The site on human FAM72A posed a problem of mixed chemistry. Its strands and loops placed aromatic and aliphatic side chains beside charges of both signs and exposed peptide groups. A nanobody covering such a surface had to fit the nonpolar parts while compensating the polar ones for lost water.

None of the binders described here was made or assayed; all structures and binding effects were computed.

Target sequence: MSTNICSFKDRCVSILCCKFCKQVLSSRGMKAVLLADTEIDLFSTDIPPTNAVDFTGRCYFTKICKCKLKDIACLKCGNIVGYHVIVPCSSCLLSCNNGHFWMFHSQAVYDINRLDSTGVNVLLWGNLPEIEESTDEDVLNISAEECIR

Starting nanobody: EVQLLESGGGLVQPGGSLRLSCAASGFTFGNYAMSWVRQAPGKGPEWVSGITAFTGRAYYARSVEGRFTISRDNSKNTLYLQMNSLRAEDTAVYYCAKDVGTHVGADEEDLDHRGQGTLVTVSS

Here is the predicted structure of the unmutated complex.
Amino acid sequence: MSTNICSFKDRCVSILCCKFCKQVLSSRGMKAVLLADTEIDLFSTDIPPTNAVDFTGRCYFTKICKCKLKDIACLKCGNIVGYHVIVPCSSCLLSCNNGHFWMFHSQAVYDINRLDSTGVNVLLWGNLPEIEESTDEDVLNISAEECIR
Amino acid sequence: EVQLLESGGGLVQPGGSLRLSCAASGFTFGNYAMSWVRQAPGKGPEWVSGITAFTGRAYYARSVEGRFTISRDNSKNTLYLQMNSLRAEDTAVYYCAKDVGTHVGADEEDLDHRGQGTLVTVSS
């Protein structure tokens, strides 16, 4: 008898680095899978990594699930490393997901486990302090900060 | 400047096979999704198949699924389309096209560059 509990608290926190130039892209990485195809591994993060990446190209809808995306590139080397989900489709929103809208391709970044304050144990997502710079509602309502007009 | 050069078209009998190639230059080939689009005489363009960057996931229009196979070789900057069990309705000019992003886009406007095309004629 199982209950489908959607929890990510036991996931390891990773530092994500560009495979091409080793630039740190985020200190709040999580291993994840693509909701449209769960055999595809990727990394996600919750805080916009705008100090290390910038948008490239234009927004577009994906053919598979009609999510609205915009690709991101490493500021140091210019290679595409991932994408931002600007408007998730309804099936992705209704699925068990971690609520992250910043994605990194596993072919473009590598991860390093972060250690907790003791320096001995791997840091887990359930042990991270609360985020004060954005809320889940802001992330779900399309990140307007990167699109200031 | 983005350049796409298709080859491999020709005349073939129904039930036959052809392999199309597209040589790409002027961009980092492995960072972008790629597609094949065809245009039959007197008709508008029809998206045929697409393949993602990085993961290489392939997608097909219903009319060609099971008969066509898209692939890419990033070391040669080349996109391929293997076409099997060809039918008269597959007669068209086939274009190699670059997507704007790493995923196959939903709309034809998301294909920001295409080549000159290669003619495939399927006739008995």

Residues were numbered sequentially along each chain, not by an antibody scheme. Each candidate carried mutations in the binder and was compared with the baseline, the best design up to that point.

## Candidate 1: H103L

Relative to the baseline, H103L made the predicted interaction much weaker. In CDR3, H103 had hydrogen-bonded to target Y60 and nestled among Y60, T62, L69 and Y83. With leucine, no reliable binding pose emerged, suggesting that hydrophobic bulk could not replace a flat, polar ring.

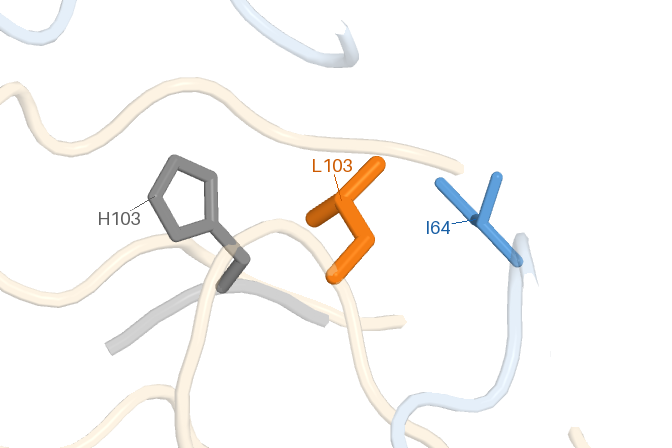
H103L near target I64, with the old binder laid onto the new pose (old side chain gray, new orange, target residues blue). In every panel, a dashed line is a polar contact in that particular model; only those that persist from model to model count as bonds in the text.

## Candidate 2: V104P

For V104P, binding was expected to be weaker than the baseline's. This CDR3 position kept its backbone hydrogen bond with target K63 but stopped packing against it. Packing on target I80 and K66 also disappeared, and these losses apparently outweighed new contacts elsewhere.

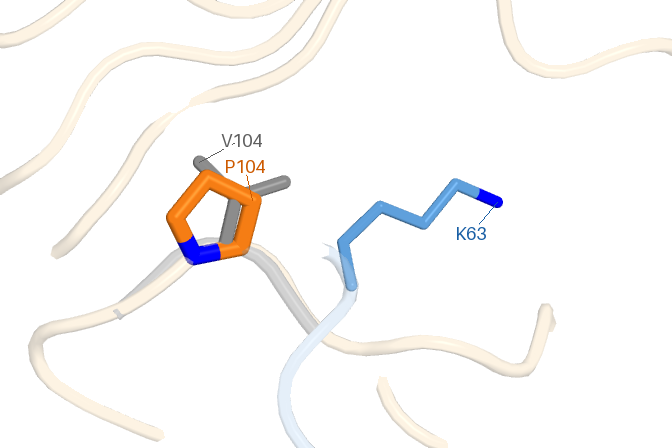
V104P beside target K63.

## Candidate 3: F54T

The modelled affinity of F54T came out far behind the baseline's. The CDR2 phenylalanine had rested against target H105 and Q107. The mutant could not be placed with confidence, perhaps because threonine offered too little surface to replace the ring.

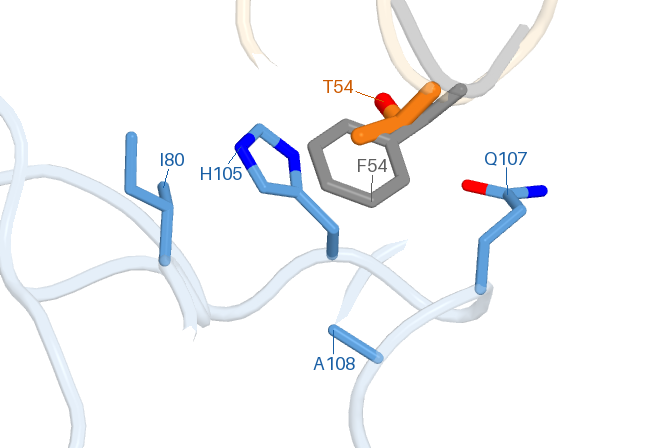
F54T with target I80, H105, Q107 and A108.

## Candidate 4: V104Y

Compared with the baseline, V104Y showed a large loss of predicted affinity. Valine had met target K63 through both packing and a backbone hydrogen bond. Tyrosine left the pose uncertain; together with the proline result, this suggested a preference for valine's compact, branched shape.

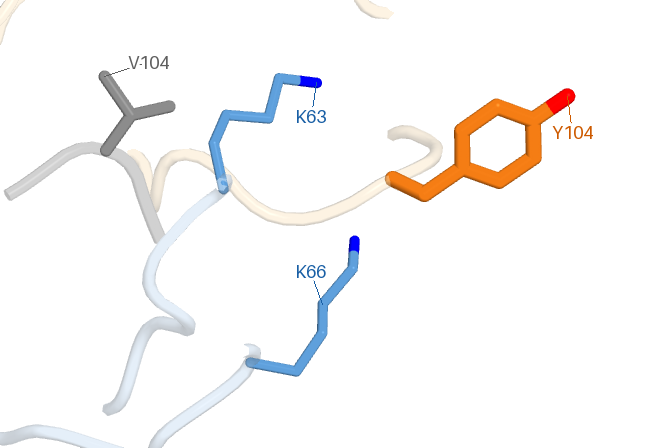
V104Y near target K63 and K66, with the old binder laid onto the new pose.

## Candidate 5: D110Y

The affinity of D110Y was estimated to be higher than the baseline's. In CDR3, a salt bridge to target R58 gave way to packing against R58, Y60 and F61. Covering this largely aromatic patch was plausibly worth more than an ion pair competing with water. D110Y entered the baseline.

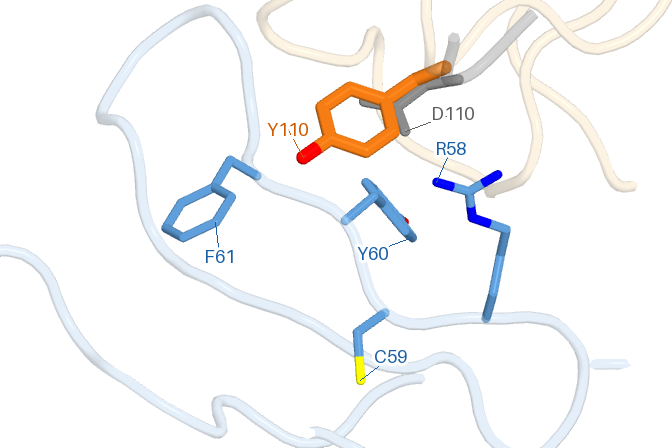
D110Y with target R58, C59, Y60 and F61.

## Candidate 6: V104W/G105Y

V104W/G105Y made the computed interaction far weaker than the new baseline's. V104 had engaged target K63, while G105 had only grazed target F61, T62 and K63. No dependable pose remained. Two large rings may have crowded CDR3, although their effects could not be separated.

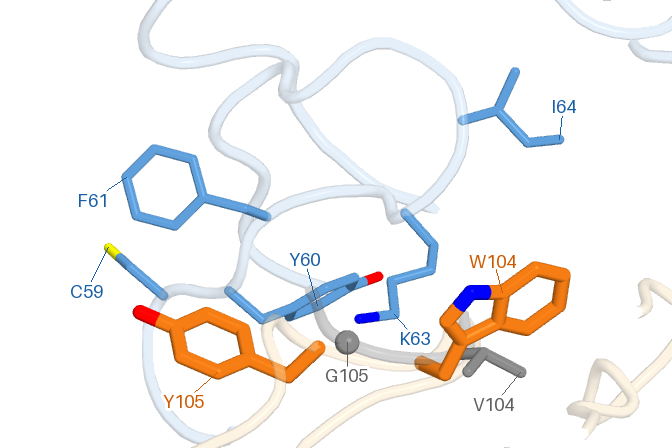
V104W/G105Y with target C59, Y60, F61, K63 and I64.

## Candidate 7: Y110E

For Y110E, binding was expected to be about on par with the baseline's. Glutamate gave up packing on target R58, still lay against Y60 and F61, and hydrogen-bonded to the F61 backbone. Reaching those two rings, which the shorter aspartate had not done in the starting design, seemed to matter more than aromaticity. The baseline kept Y110.

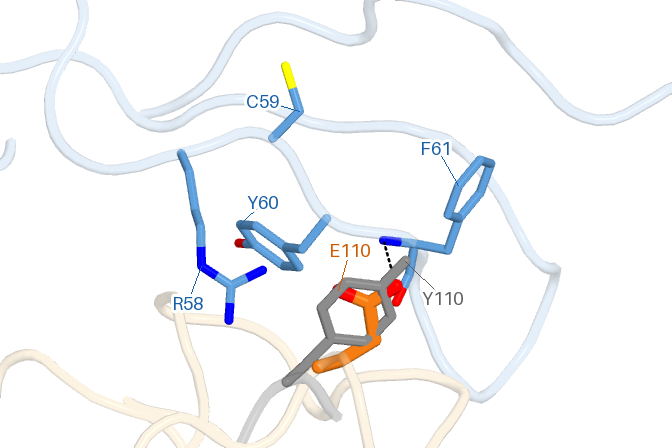
Y110E with target R58, C59, Y60 and F61.

## Candidate 8: F54V

Set against the baseline, the predicted affinity of F54V fell far behind. F54 had by then been touching target I80 as well as H105 and Q107. Valine, like threonine, gave no trustworthy pose, implying that nonpolar character alone was insufficient.

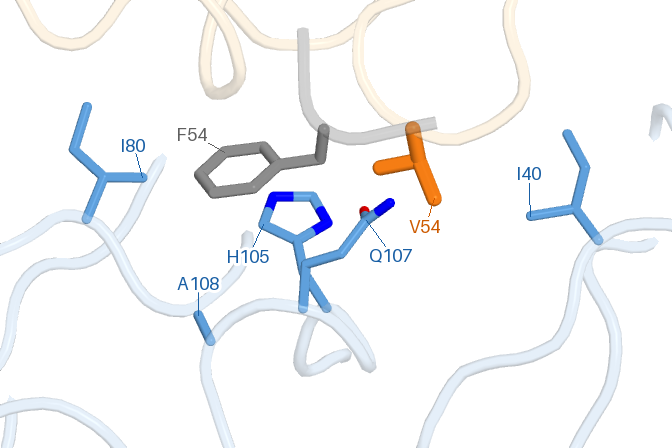
F54V with target I40, I80, H105, Q107 and A108.

## Candidate 9: T102G

The binder carrying T102G showed a steep loss of modelled affinity against the baseline. This CDR3 threonine had hydrogen-bonded through its backbone to target Y60 and D71 and through its hydroxyl to D71, while packing against D71 and I80. Glycine left the pose unresolved, probably by both removing side-chain contacts and loosening the loop.

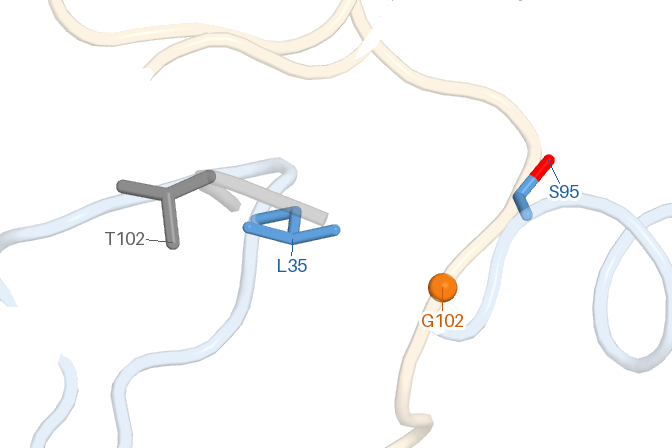
T102G near target L35 and S95, with the old binder laid onto the new pose.

## Candidate 10: N31V/F54Q

The affinity of N31V/F54Q was estimated to be far below the baseline's. N31 in CDR1 had leaned on target I80, and F54 on target I80, H105 and Q107. The mutant had no convincing pose. This resembled the earlier F54 replacements, but neither mutation was examined alone.

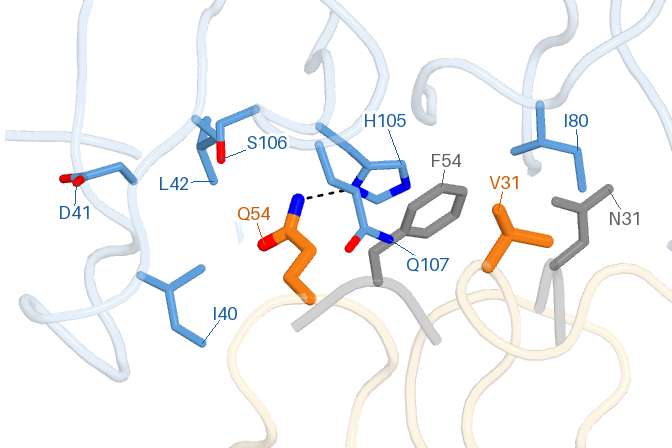
N31V/F54Q with target residues including I40, I80, H105 and Q107.

## Candidate 11: G101V

Relative to the baseline, G101V greatly weakened the predicted interaction. The CDR3 glycine had only brushed target Y60 and D71, whereas valine packed against both. However, binder T102 and H103 lost their backbone hydrogen bonds to target Y60, and binder V100 its packing there. The added side chain apparently displaced its neighbours.

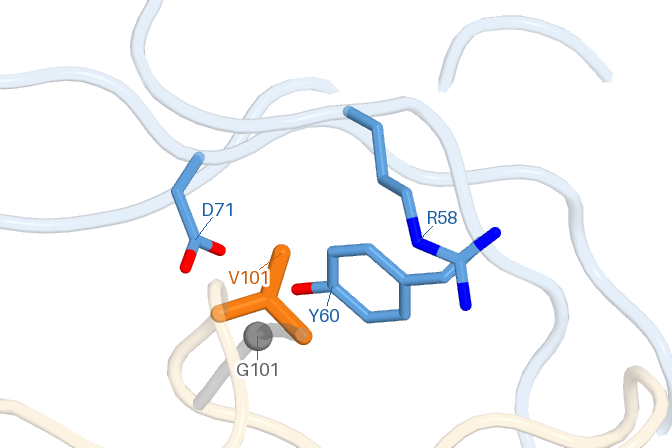
G101V with target R58, Y60 and D71.

## Candidate 12: G105D/A106G

For G105D/A106G, binding was expected to be much weaker than the baseline's. Beside the lightly engaged G105, binder A106 had packed against target F61 and made backbone hydrogen bonds to F61 and K63. No reliable pose was found; added charge and bulk at 105, greater flexibility at 106, or both could have been responsible.

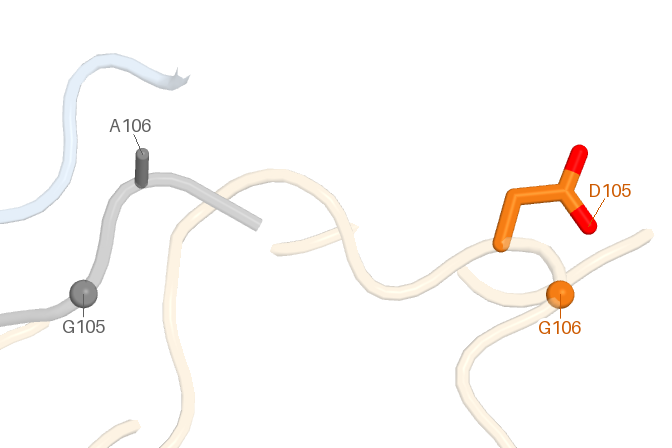
G105D/A106G with the old binder laid onto the new pose and no target residue near enough to draw.

## Candidate 13: N31E

The computed affinity of N31E came out ahead of the baseline's. Glutamate preserved the packing on target I80, extended it to N79 and hydrogen-bonded to the I80 backbone. Its extra length probably brought an acceptor within reach of that loop's amide. N31E was carried forward with D110Y.

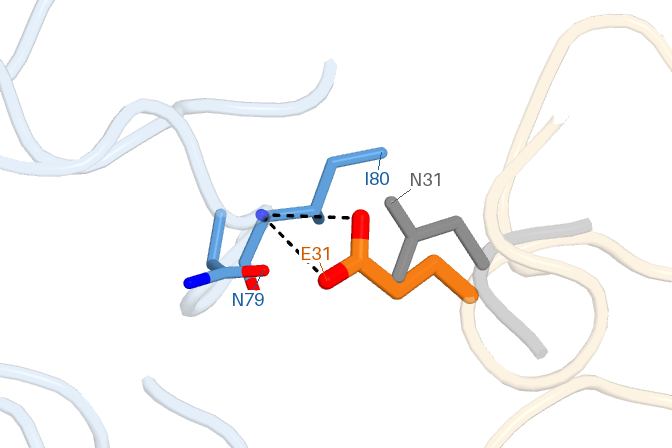
N31E with target N79 and I80.

## Candidate 14: H103L

Against the updated baseline, H103L showed a large loss of predicted affinity. Histidine had still occupied the cluster of target Y60, T62, L69 and Y83, and leucine again left the pose in doubt. The improved CDR1 contact did not appear to compensate.

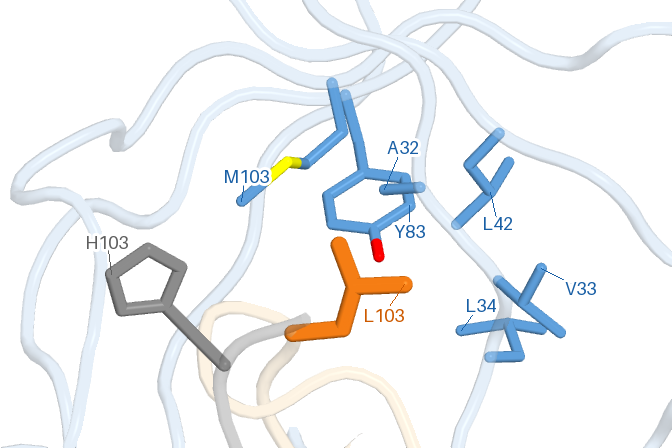
H103L near target residues including L34, L42 and Y83, with the old binder laid onto the new pose.

## Candidate 15: G101Y

The affinity of G101Y was estimated to be much lower than the baseline's. Unlike glycine, tyrosine packed against target R58 and Y60 and hydrogen-bonded to R58. Despite further new contacts in CDR2, binder E31 lost its hydrogen bond to target I80, and binder R57 its salt bridge to target D37. As with valine, filling this position seemed to disturb polar contacts elsewhere.

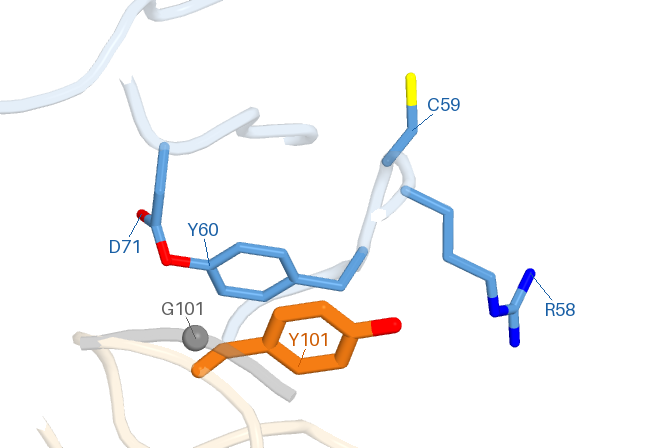
G101Y with target R58, C59, Y60 and D71.

## Candidate 16: T55S/L111F

Relative to the baseline, T55S/L111F made the modelled interaction stronger. In CDR2, position 55 exchanged packing on target I40 for a glancing contact with Q107; in CDR3, position 111 went from no steady contact to skimming target R58. These contacts hardly explained the gain.

The benefit may have been indirect, since binder R57 gained packing on target E39, binder Y59 a hydrogen bond to target D37, and binder T102 packing on target H105. Both mutations were retained, though neither could be credited alone.

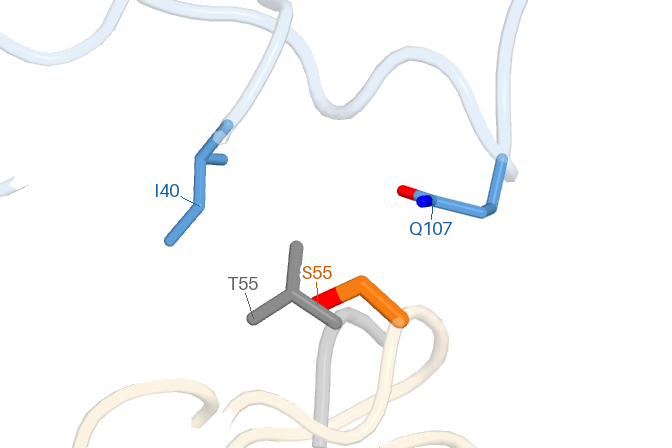
T55S with target I40 and Q107.

## Candidate 17: H103L

For H103L, binding was expected to be far weaker than this baseline's. Histidine had retained its backbone hydrogen bond to target Y60 and its packing on Y60, T62, L69 and Y83. Leucine gave no credible pose in a third background, pointing to a local requirement.

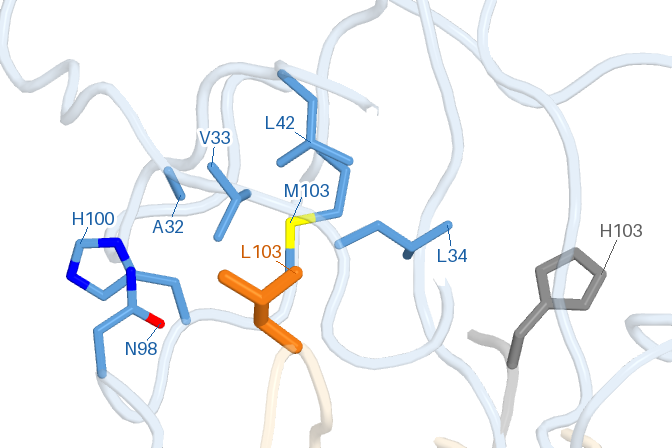
H103L near target residues including L34, L42 and H100, with the old binder laid onto the new pose.

## The resulting interface

The best design was candidate 16, which carried N31E/T55S/D110Y/L111F and was predicted to bind far better than the starting nanobody.

Final sequence: EVQLLESGGGLVQPGGSLRLSCAASGFTFGEYAMSWVRQAPGKGPEWVSGITAFSGRAYYARSVEGRFTISRDNSKNTLYLQMNSLRAEDTAVYYCAKDVGTHVGADEEYFDHRGQGTLVTVSS

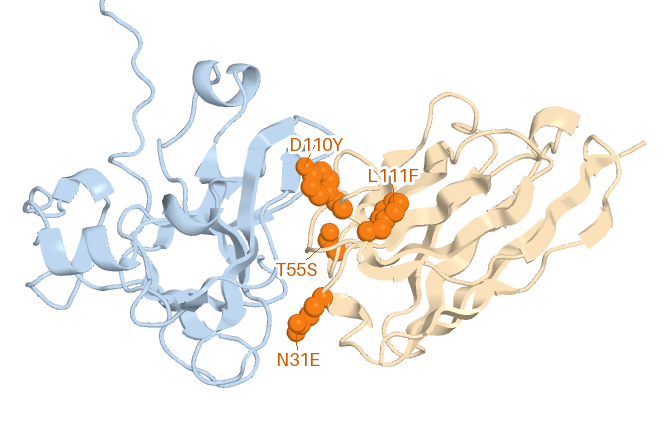
The final complex, with the target pale blue, the binder pale orange and side chains that differ from the start as orange spheres.

The predictions favored a CDR3 whose backbone hydrogen-bonded to target Y60, F61, K63 and D71. Within that loop they preferred a hydroxyl-bearing threonine at 102, histidine's polar ring at 103 and a compact valine at 104. Position 110 did best with a side chain that reached target Y60 and F61, whether tyrosine or glutamate.

Around this core, they favored an aromatic ring at binder position 54 against target H105 and Q107, and glutamate at 31 to meet the backbone of target I80. Binder R57 and Y59, never varied, supplied polar partners for the target's acidic loop, while S55 and F111 were supported only as a pair.

The changes to avoid were smaller side chains at 54, glycine at 102, leucine at 103, proline or aromatic rings at 104, and, on evidence from double mutants alone, departures from G105 and A106. Position 101 was best left as glycine, since both larger residues gained local packing while established hydrogen bonds were lost.